A minibinder at the strand edge of a HicB antitoxin

A tyrosine stood on one strand of the target, near a glycine-rich strand and a helix bearing both hydrophobic and acidic side chains. The target was a HicB family antitoxin from a type II toxin-antitoxin system of Ignavibacteriota, possibly a single domain of it. All structures and binding effects described here were computed, and none was measured in a laboratory.

Target sequence: MEYLIIIEKSKTGYSAYPPDLPGVGVTGKTKKLVLALIKEAIEFHLEDIYSSGKKIPKPKNEAATVTVKIKAA

Starting binder, 92 residues: RPSRRGWRPIRINGIPDIYYRRSEDGDAPAFAFDPDSEDALDALKDAVRSDPSISDADKAELIRLIDALASSPHRSADDLDAMADLLARIAQ

Co-folded model of the target and the binder:
């Protein structure tokens, strides 16, 4: 199962969160660190949801990129 | 609930609804709480309001952050930093 992760630059380094799982977040000084931490946080959160008798939210967000040209009208 | 992989509950007025993990490097906390129902969010915020160990300023900030981070789809990096810092102060 794959959840989308949003990584943003912050004043202390980086932050990461999964849009499909509210209430989960991590911060860290490097992208590598926040990717490792967010994986662990999601796994812990899903275990907590499941142990509470709730259904695990299905991933529904995707990311894509498009190539554009910027013109001075 | 016993701690797993270094995750520990933050008990706010005795309620373990927020979990916190400090990285081995000590500067990259991770957190999780379940905002899946309005009742659970209301109970968490009421527990925050009632906790005498949390300053009034920290109560207000924590309640704001719970609301901001419970919403999907966007969580700002500033709010994520603020939550991590606040939980580190509360959790010790």
């Amino acid at each position: 199962m794959e959840y989308l992760i949003i990584i943003e630059k912050s004043k202390t380094g980086y932050s990461a969160y999964p849009p499909d799982l509210p209430g989960v977040g991590v911060t860290g000084k490097t992208k590598k660190l926040v990717l490792a931490l967010i994986k662990e946080a999601i796994e812990f959160h899903l275990e907590d949801i499941y142990s509470s008798g709730k259904k695990i939210p299905k991933p529904k967000n995707e990311a894509a990129t498009v190539t554009v040209k910027i013109k001075a009208a | 609930r016993p701690s797993r992989r270094g995750w520990r509950p933050i008990r706010i007025n005795g309620i373990p609804d927020i979990y916190y993990r400090r990285s081995e490097d000590g500067d990259a906390p991770a957190f999780a709480f379940d905002p899946d129902s309005e009742d659970a969010l209301d109970a968490l915020k009421d527990a925050v309001r009632s906790d005498p160990s949390i300053s009034d300023a920290d109560k207000a900030e924590l309640i704001r952050l719970i609301d901001a981070l419970a919403s999907s789809p966007h969580r700002s990096a500033d709010d994520l930093d603020a939550m991590a810092d606040l939980l580190a102060r509360i959790a010790q």

The binder's second strand paired with the glycine-rich strand, while its loops and third helix approached target Tyr17. Each trial mutated the incumbent, the best binder up to that point.

The first trial, p.Arg75Lys, replaced a loop arginine that lay against target Tyr17 and hydrogen-bonded to the target backbone at Pro18, Pro19, Leu21 and Val24. The lysine form was predicted to perform worse than the incumbent and was dropped. It could not be placed reliably on the target. Lysine keeps the charge, but probably could not reproduce the guanidinium group's spread of hydrogen bonds.

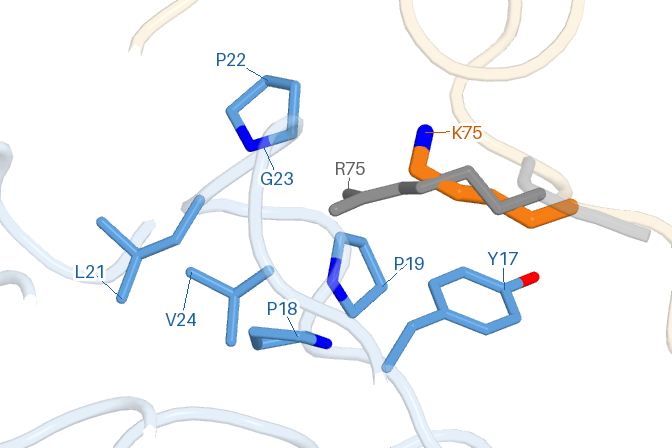
The p.Arg75Lys site near target Tyr17, Pro18, Pro19, Leu21 and Val24, with the old side chain gray, the new one orange and target residues blue. Dashes in these pictures mark polar contacts in a single prediction; the text follows the consensus of the predictions, so the two can differ.

The mutation p.Ser72Leu altered a loop serine that grazed target Pro19 and Pro22. It appeared to impair predicted binding and was discarded. No dependable bound arrangement emerged, so crowding of the loop by leucine remained only a conjecture.

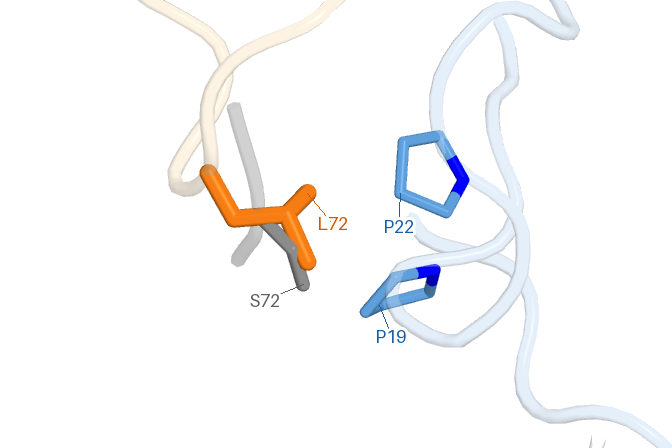
The p.Ser72Leu site beside target Pro19 and Pro22.

In the binder's second strand, p.Ala30Ile enlarged an alanine resting on target Val26. Introducing it left computed binding about the same, and the incumbent stayed. Isoleucine found no lasting contact. Binder His74 and Leu80 gained contacts with target Glu8 and Gly25, while binder Ala32 left target His45, changes that may have balanced out.

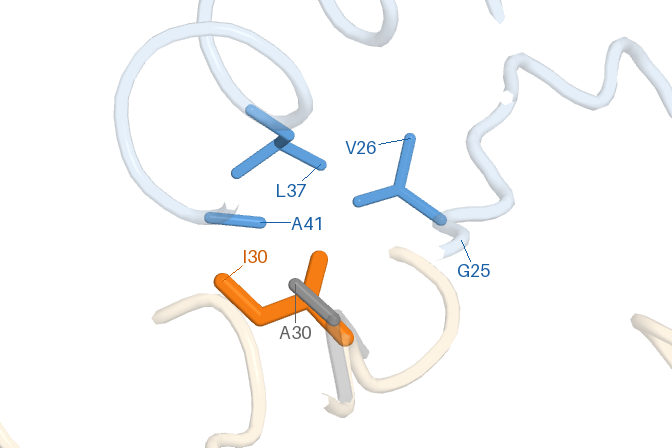
The p.Ala30Ile site with target Gly25, Val26, Leu37 and Ala41.

Next, p.Arg5Lys exchanged a loop arginine that only brushed target Glu40. This form was predicted to be on a par with the incumbent and was not kept. Lysine had no persistent partner, and binder Ala32 again lost target His45. The position seemed peripheral.

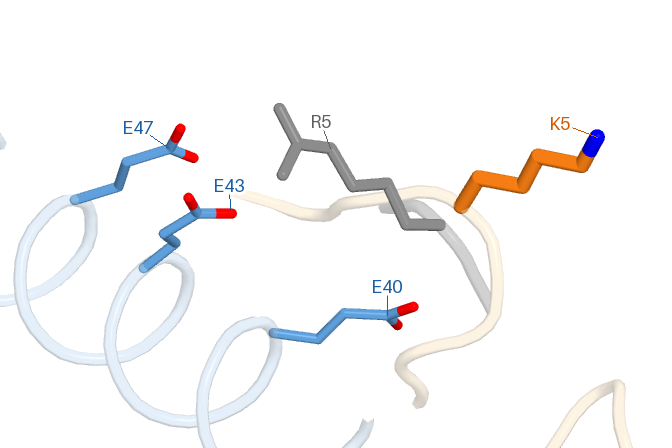
The p.Arg5Lys site near target Glu40, Glu43 and Glu47.

The mutation p.Ala32Ser added a hydroxyl to a strand residue lying against target His45. It appeared to improve predicted binding, and the variant became the incumbent. Serine hydrogen-bonded to His45 and packed against target Phe44, while binder Pro2 and Trp7 gained contacts with acidic residues of the same helix. A small polar group probably satisfied the histidine without disturbing the strand pairing.

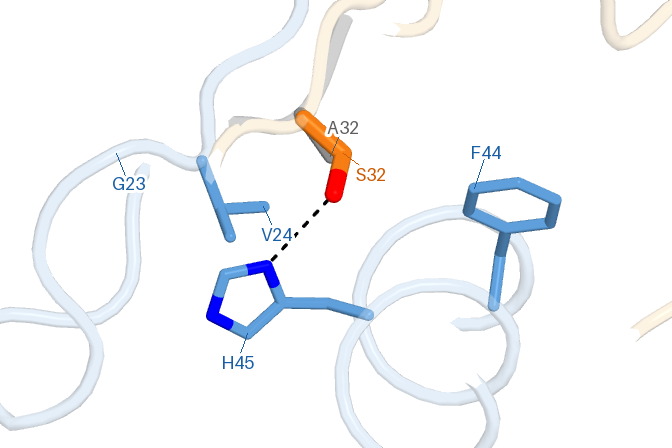
The p.Ala32Ser site with target Gly23, Val24, Phe44 and His45.

The following trial combined p.Phe33Asp + p.Asp36Val. Binder Phe33 had covered target Gly23 and bonded to it backbone to backbone, and binder Asp36 had formed a salt bridge with target Lys54. The pair lowered computed binding greatly and was rejected. The complex could no longer be modelled with confidence. Exchanging an aromatic ring for a charge and removing an ion pair were both plausible causes, and the trial did not separate them.

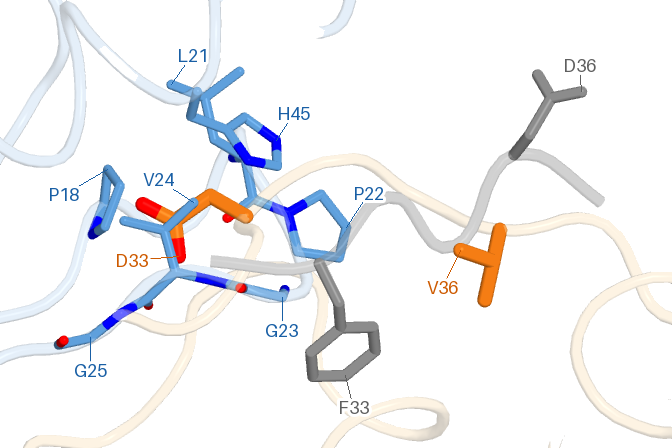
The p.Phe33Asp + p.Asp36Val variant laid onto the earlier design's pose, near target Pro22, Gly23, Val24 and His45.

With p.Pro29Ala, the binder gave up a strand proline that touched target Leu37 and made a backbone hydrogen bond with target Thr27. The alanine form was predicted to outperform the incumbent and replaced it. The Thr27 bond persisted, binder Arg21 now met Leu37, and binder Asp27 paired its backbone with target Lys29, although the recent Pro2 and Trp7 contacts lapsed. Removing the constraining ring probably let the strand pairing extend.

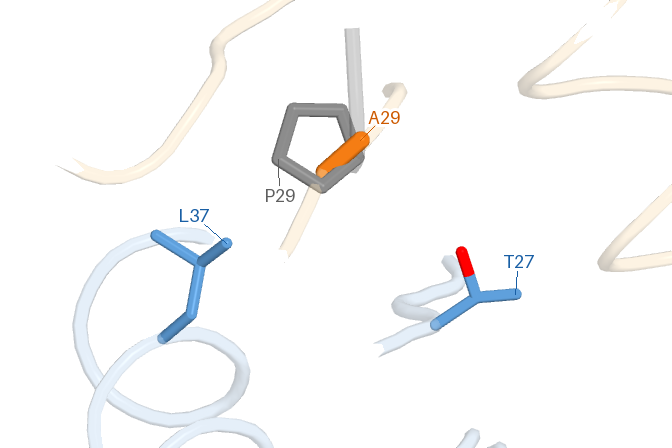
The p.Pro29Ala site with target Thr27 and Leu37.

In p.Phe31Ala + p.Ser76Asp, the binder's phenylalanine had lain across target Gly23, Val24 and Gly25, and its serine had scarcely reached target Glu8. The combination appeared to impair predicted binding and was set aside. Alanine kept the backbone bond to Gly25 but lost the packing, while aspartate remained marginal to Glu8. Glycines leave a flat surface that suits an aromatic ring, so uncovering it was the likelier cause, though repulsion from Glu8 was not excluded.

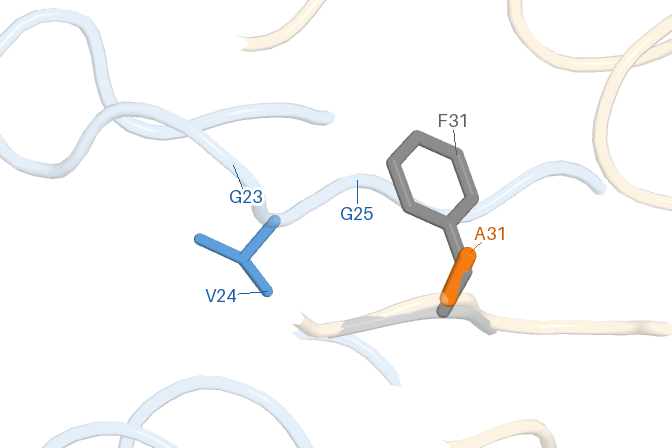
The p.Phe31Ala site over target Gly23, Val24 and Gly25.

In the binder's third helix, p.Asp81Glu lengthened an aspartate hydrogen-bonded to target Ser10. It left predicted binding essentially intact and was not adopted. Glutamate bonded to target Ser10 and Thr12 and touched Thr27, but such bonds may gain little where water competes for them.

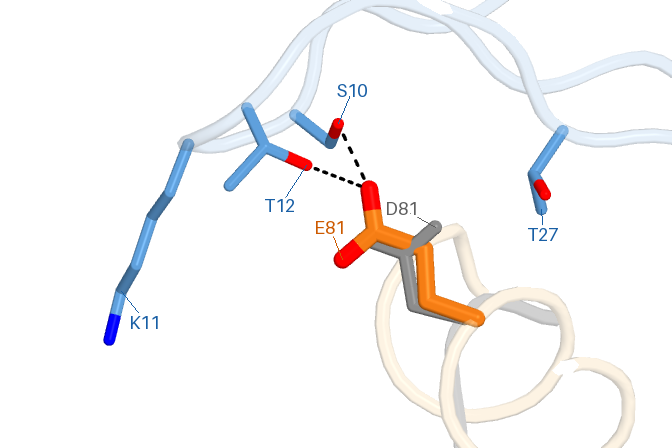
The p.Asp81Glu site with target Ser10, Lys11, Thr12 and Thr27.

The mutation p.Ala70Ser changed a residue of the binder's second helix at the fringe of target Pro22. The serine form was computed to be roughly level with the incumbent, which stayed. Serine was equally remote, apparently offering its hydroxyl no target partner. Binder Asp81 gained a bond to target Thr12, while binder Arg75 lost one to Val24.

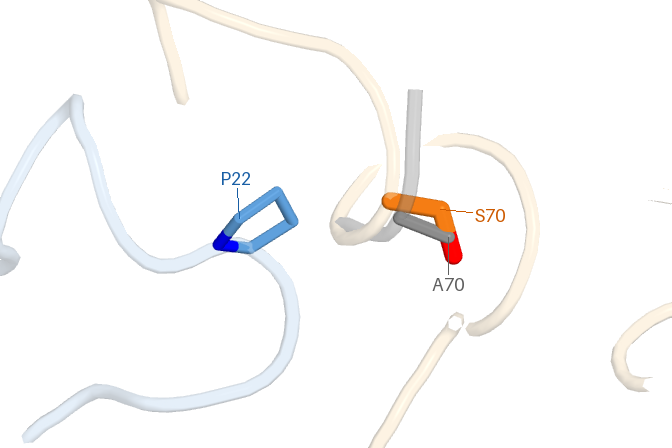
The p.Ala70Ser site beside target Pro22.

Then p.Asp81Lys reversed the charge of the aspartate bonded to target Ser10. It appeared to have no real effect on predicted binding and was not retained. Lysine simply rested against target Thr12, suggesting that neither the hydrogen bond nor the negative charge mattered much.

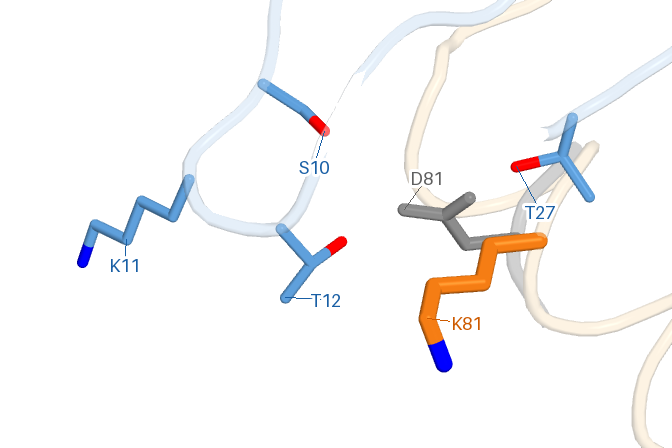
The p.Asp81Lys site with target Ser10, Lys11, Thr12 and Thr27.

Two loops changed in p.Asp34Arg + p.Arg75Pro. Binder Asp34 had touched target Ile49 and formed a salt bridge with Lys54, while binder Arg75 had held target Tyr17 and the neighboring backbone. Introducing both raised predicted binding, making this the incumbent. Arg34 packed against target Asp48 and Ile49, formed a salt bridge with Asp48 and hydrogen-bonded to Ser52. Pro75 kept only the packing on Tyr17, and binder His74 gained target Pro19. Binder Asp36 lost its salt bridge, and binder Leu69 its backbone bond to target Gly23.

Neither mutation could be credited alone. The Arg75 network was evidently dispensable in this setting, perhaps because proline stiffened the loop as lysine could not, or because Arg34 compensated.

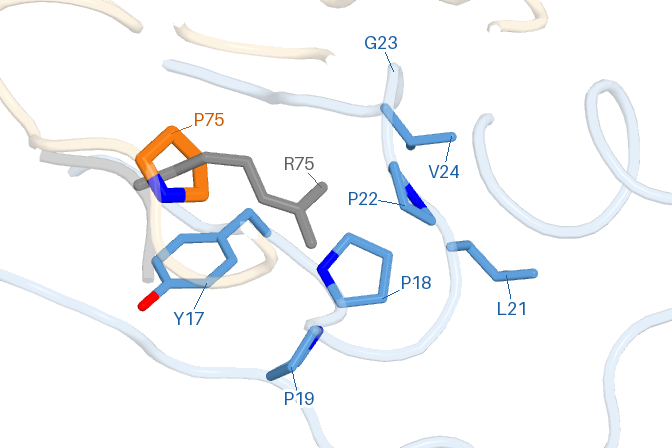
The p.Arg75Pro site near target Tyr17, Pro18, Pro19, Leu21 and Val24.

The mutation p.Ala30Phe put a ring on the strand alanine, which by then touched target Leu37. This form was predicted to do worse than the incumbent and was dropped. Phenylalanine reached target Val26, Leu37 and Ala41, but binder Arg21 lost its hold on Leu37. Since isoleucine had been tolerated earlier, the larger ring may have exceeded the available room.

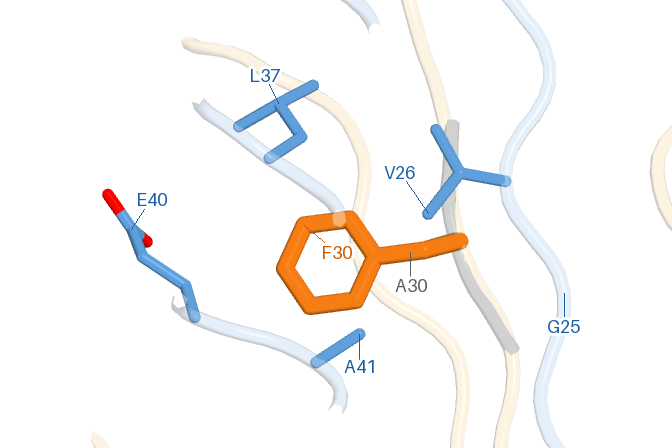
The p.Ala30Phe site with target Val26, Leu37, Glu40 and Ala41.

In p.Tyr19Leu + p.Ala29Leu, the binder's tyrosine had packed against target Phe44, and its alanine had bonded to the backbone of target Thr27. The pair appeared to impair computed binding and was discarded. Both leucines preserved those contacts, but binder Phe31 slipped off target Gly23 and Val24, and binder Arg34 lost its packing on target Asp48 and approached the like-charged Lys54. The interface seemed to have shifted, though which leucine was responsible was unresolved.

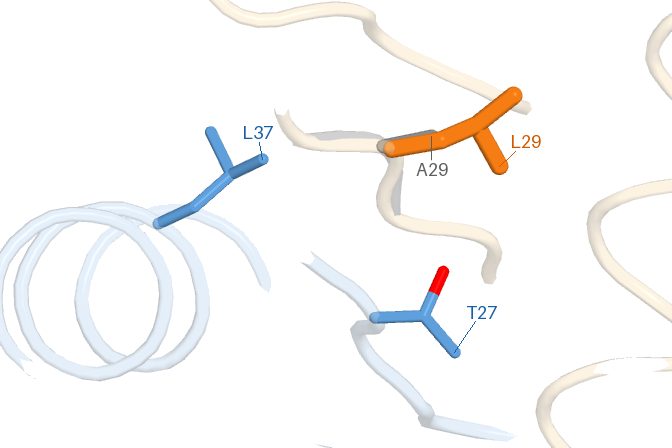
The p.Ala29Leu site with target Thr27 and Leu37.

The mutation p.Asp81Glu was then tried in the newer incumbent, whose aspartate only skimmed target Ser10, Lys11, Thr12 and Thr27. It left predicted binding about where it was and was not carried forward. Glutamate bonded to Thr12, and binder Ser3 to target Glu47, but position 81 again seemed indifferent to its side chain.

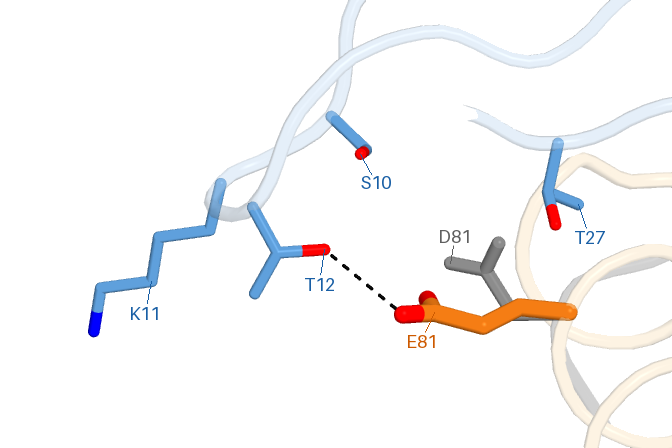
The p.Asp81Glu site in the newer incumbent, with target Ser10, Lys11, Thr12 and Thr27.

The mutation p.Arg34Gln removed the charge from the arginine engaging target Asp48, Ile49 and Ser52. The glutamine form was predicted to perform on a par with the incumbent, which was retained. Glutamine kept the packing and hydrogen-bonded to target Asp48, Ser52 and Lys54, while binder Asp36 regained its salt bridge with Lys54. Reach and hydrogen bonding apparently sufficed without a positive charge.

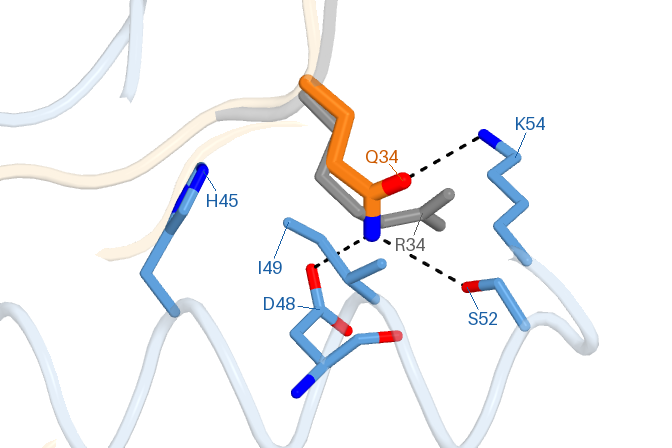
The p.Arg34Gln site with target His45, Asp48, Ile49, Ser52 and Lys54.

The best design overall carried p.Pro29Ala + p.Ala32Ser + p.Asp34Arg + p.Arg75Pro. It was predicted to bind far better than the starting binder, with a confidently modelled interface.

Final binder: RPSRRGWRPIRINGIPDIYYRRSEDGDAAAFSFRPDSEDALDALKDAVRSDPSISDADKAELIRLIDALASSPHPSADDLDAMADLLARIAQ

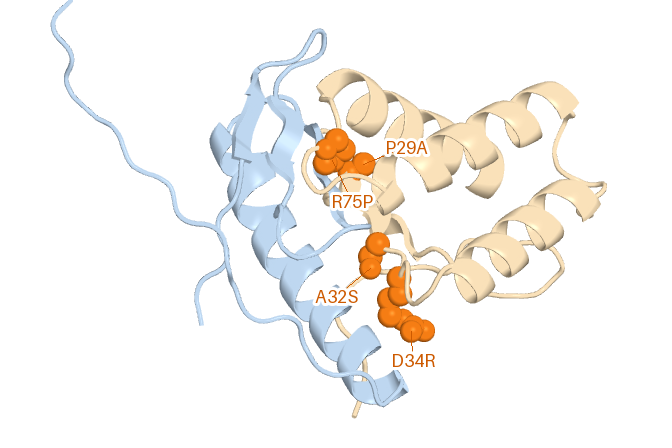
The whole final complex, with the target pale blue, the binder pale orange and side chains differing from the start as orange spheres.

The predictions favored a binder whose residues 27 to 33 paired with the target backbone at Lys29, Thr27, Gly25 and Gly23. Along that binder segment they favored alanine over proline at 29, nothing as large as phenylalanine at 30, and a small hydroxyl at 32 for target His45. Aromatic rings at 31 and 33 covered the target's glycines, although their removal was tested only alongside other mutations.

Around this core, binder Trp7 and Tyr19 met target Phe44, and binder Arg21 paired with target Glu40. Binder position 34 suited a long hydrogen-bonding side chain, arginine or glutamine, facing target Asp48 and Ser52. Target Tyr17 was enclosed by binder His74, Pro75 and Leu80, the proline having been tested only with Arg34. The predictions disfavored leucine at binder position 72, lysine in place of Arg75 and, most strongly, p.Phe33Asp + p.Asp36Val, while the substitutions tried at 5, 70 and 81 made little difference.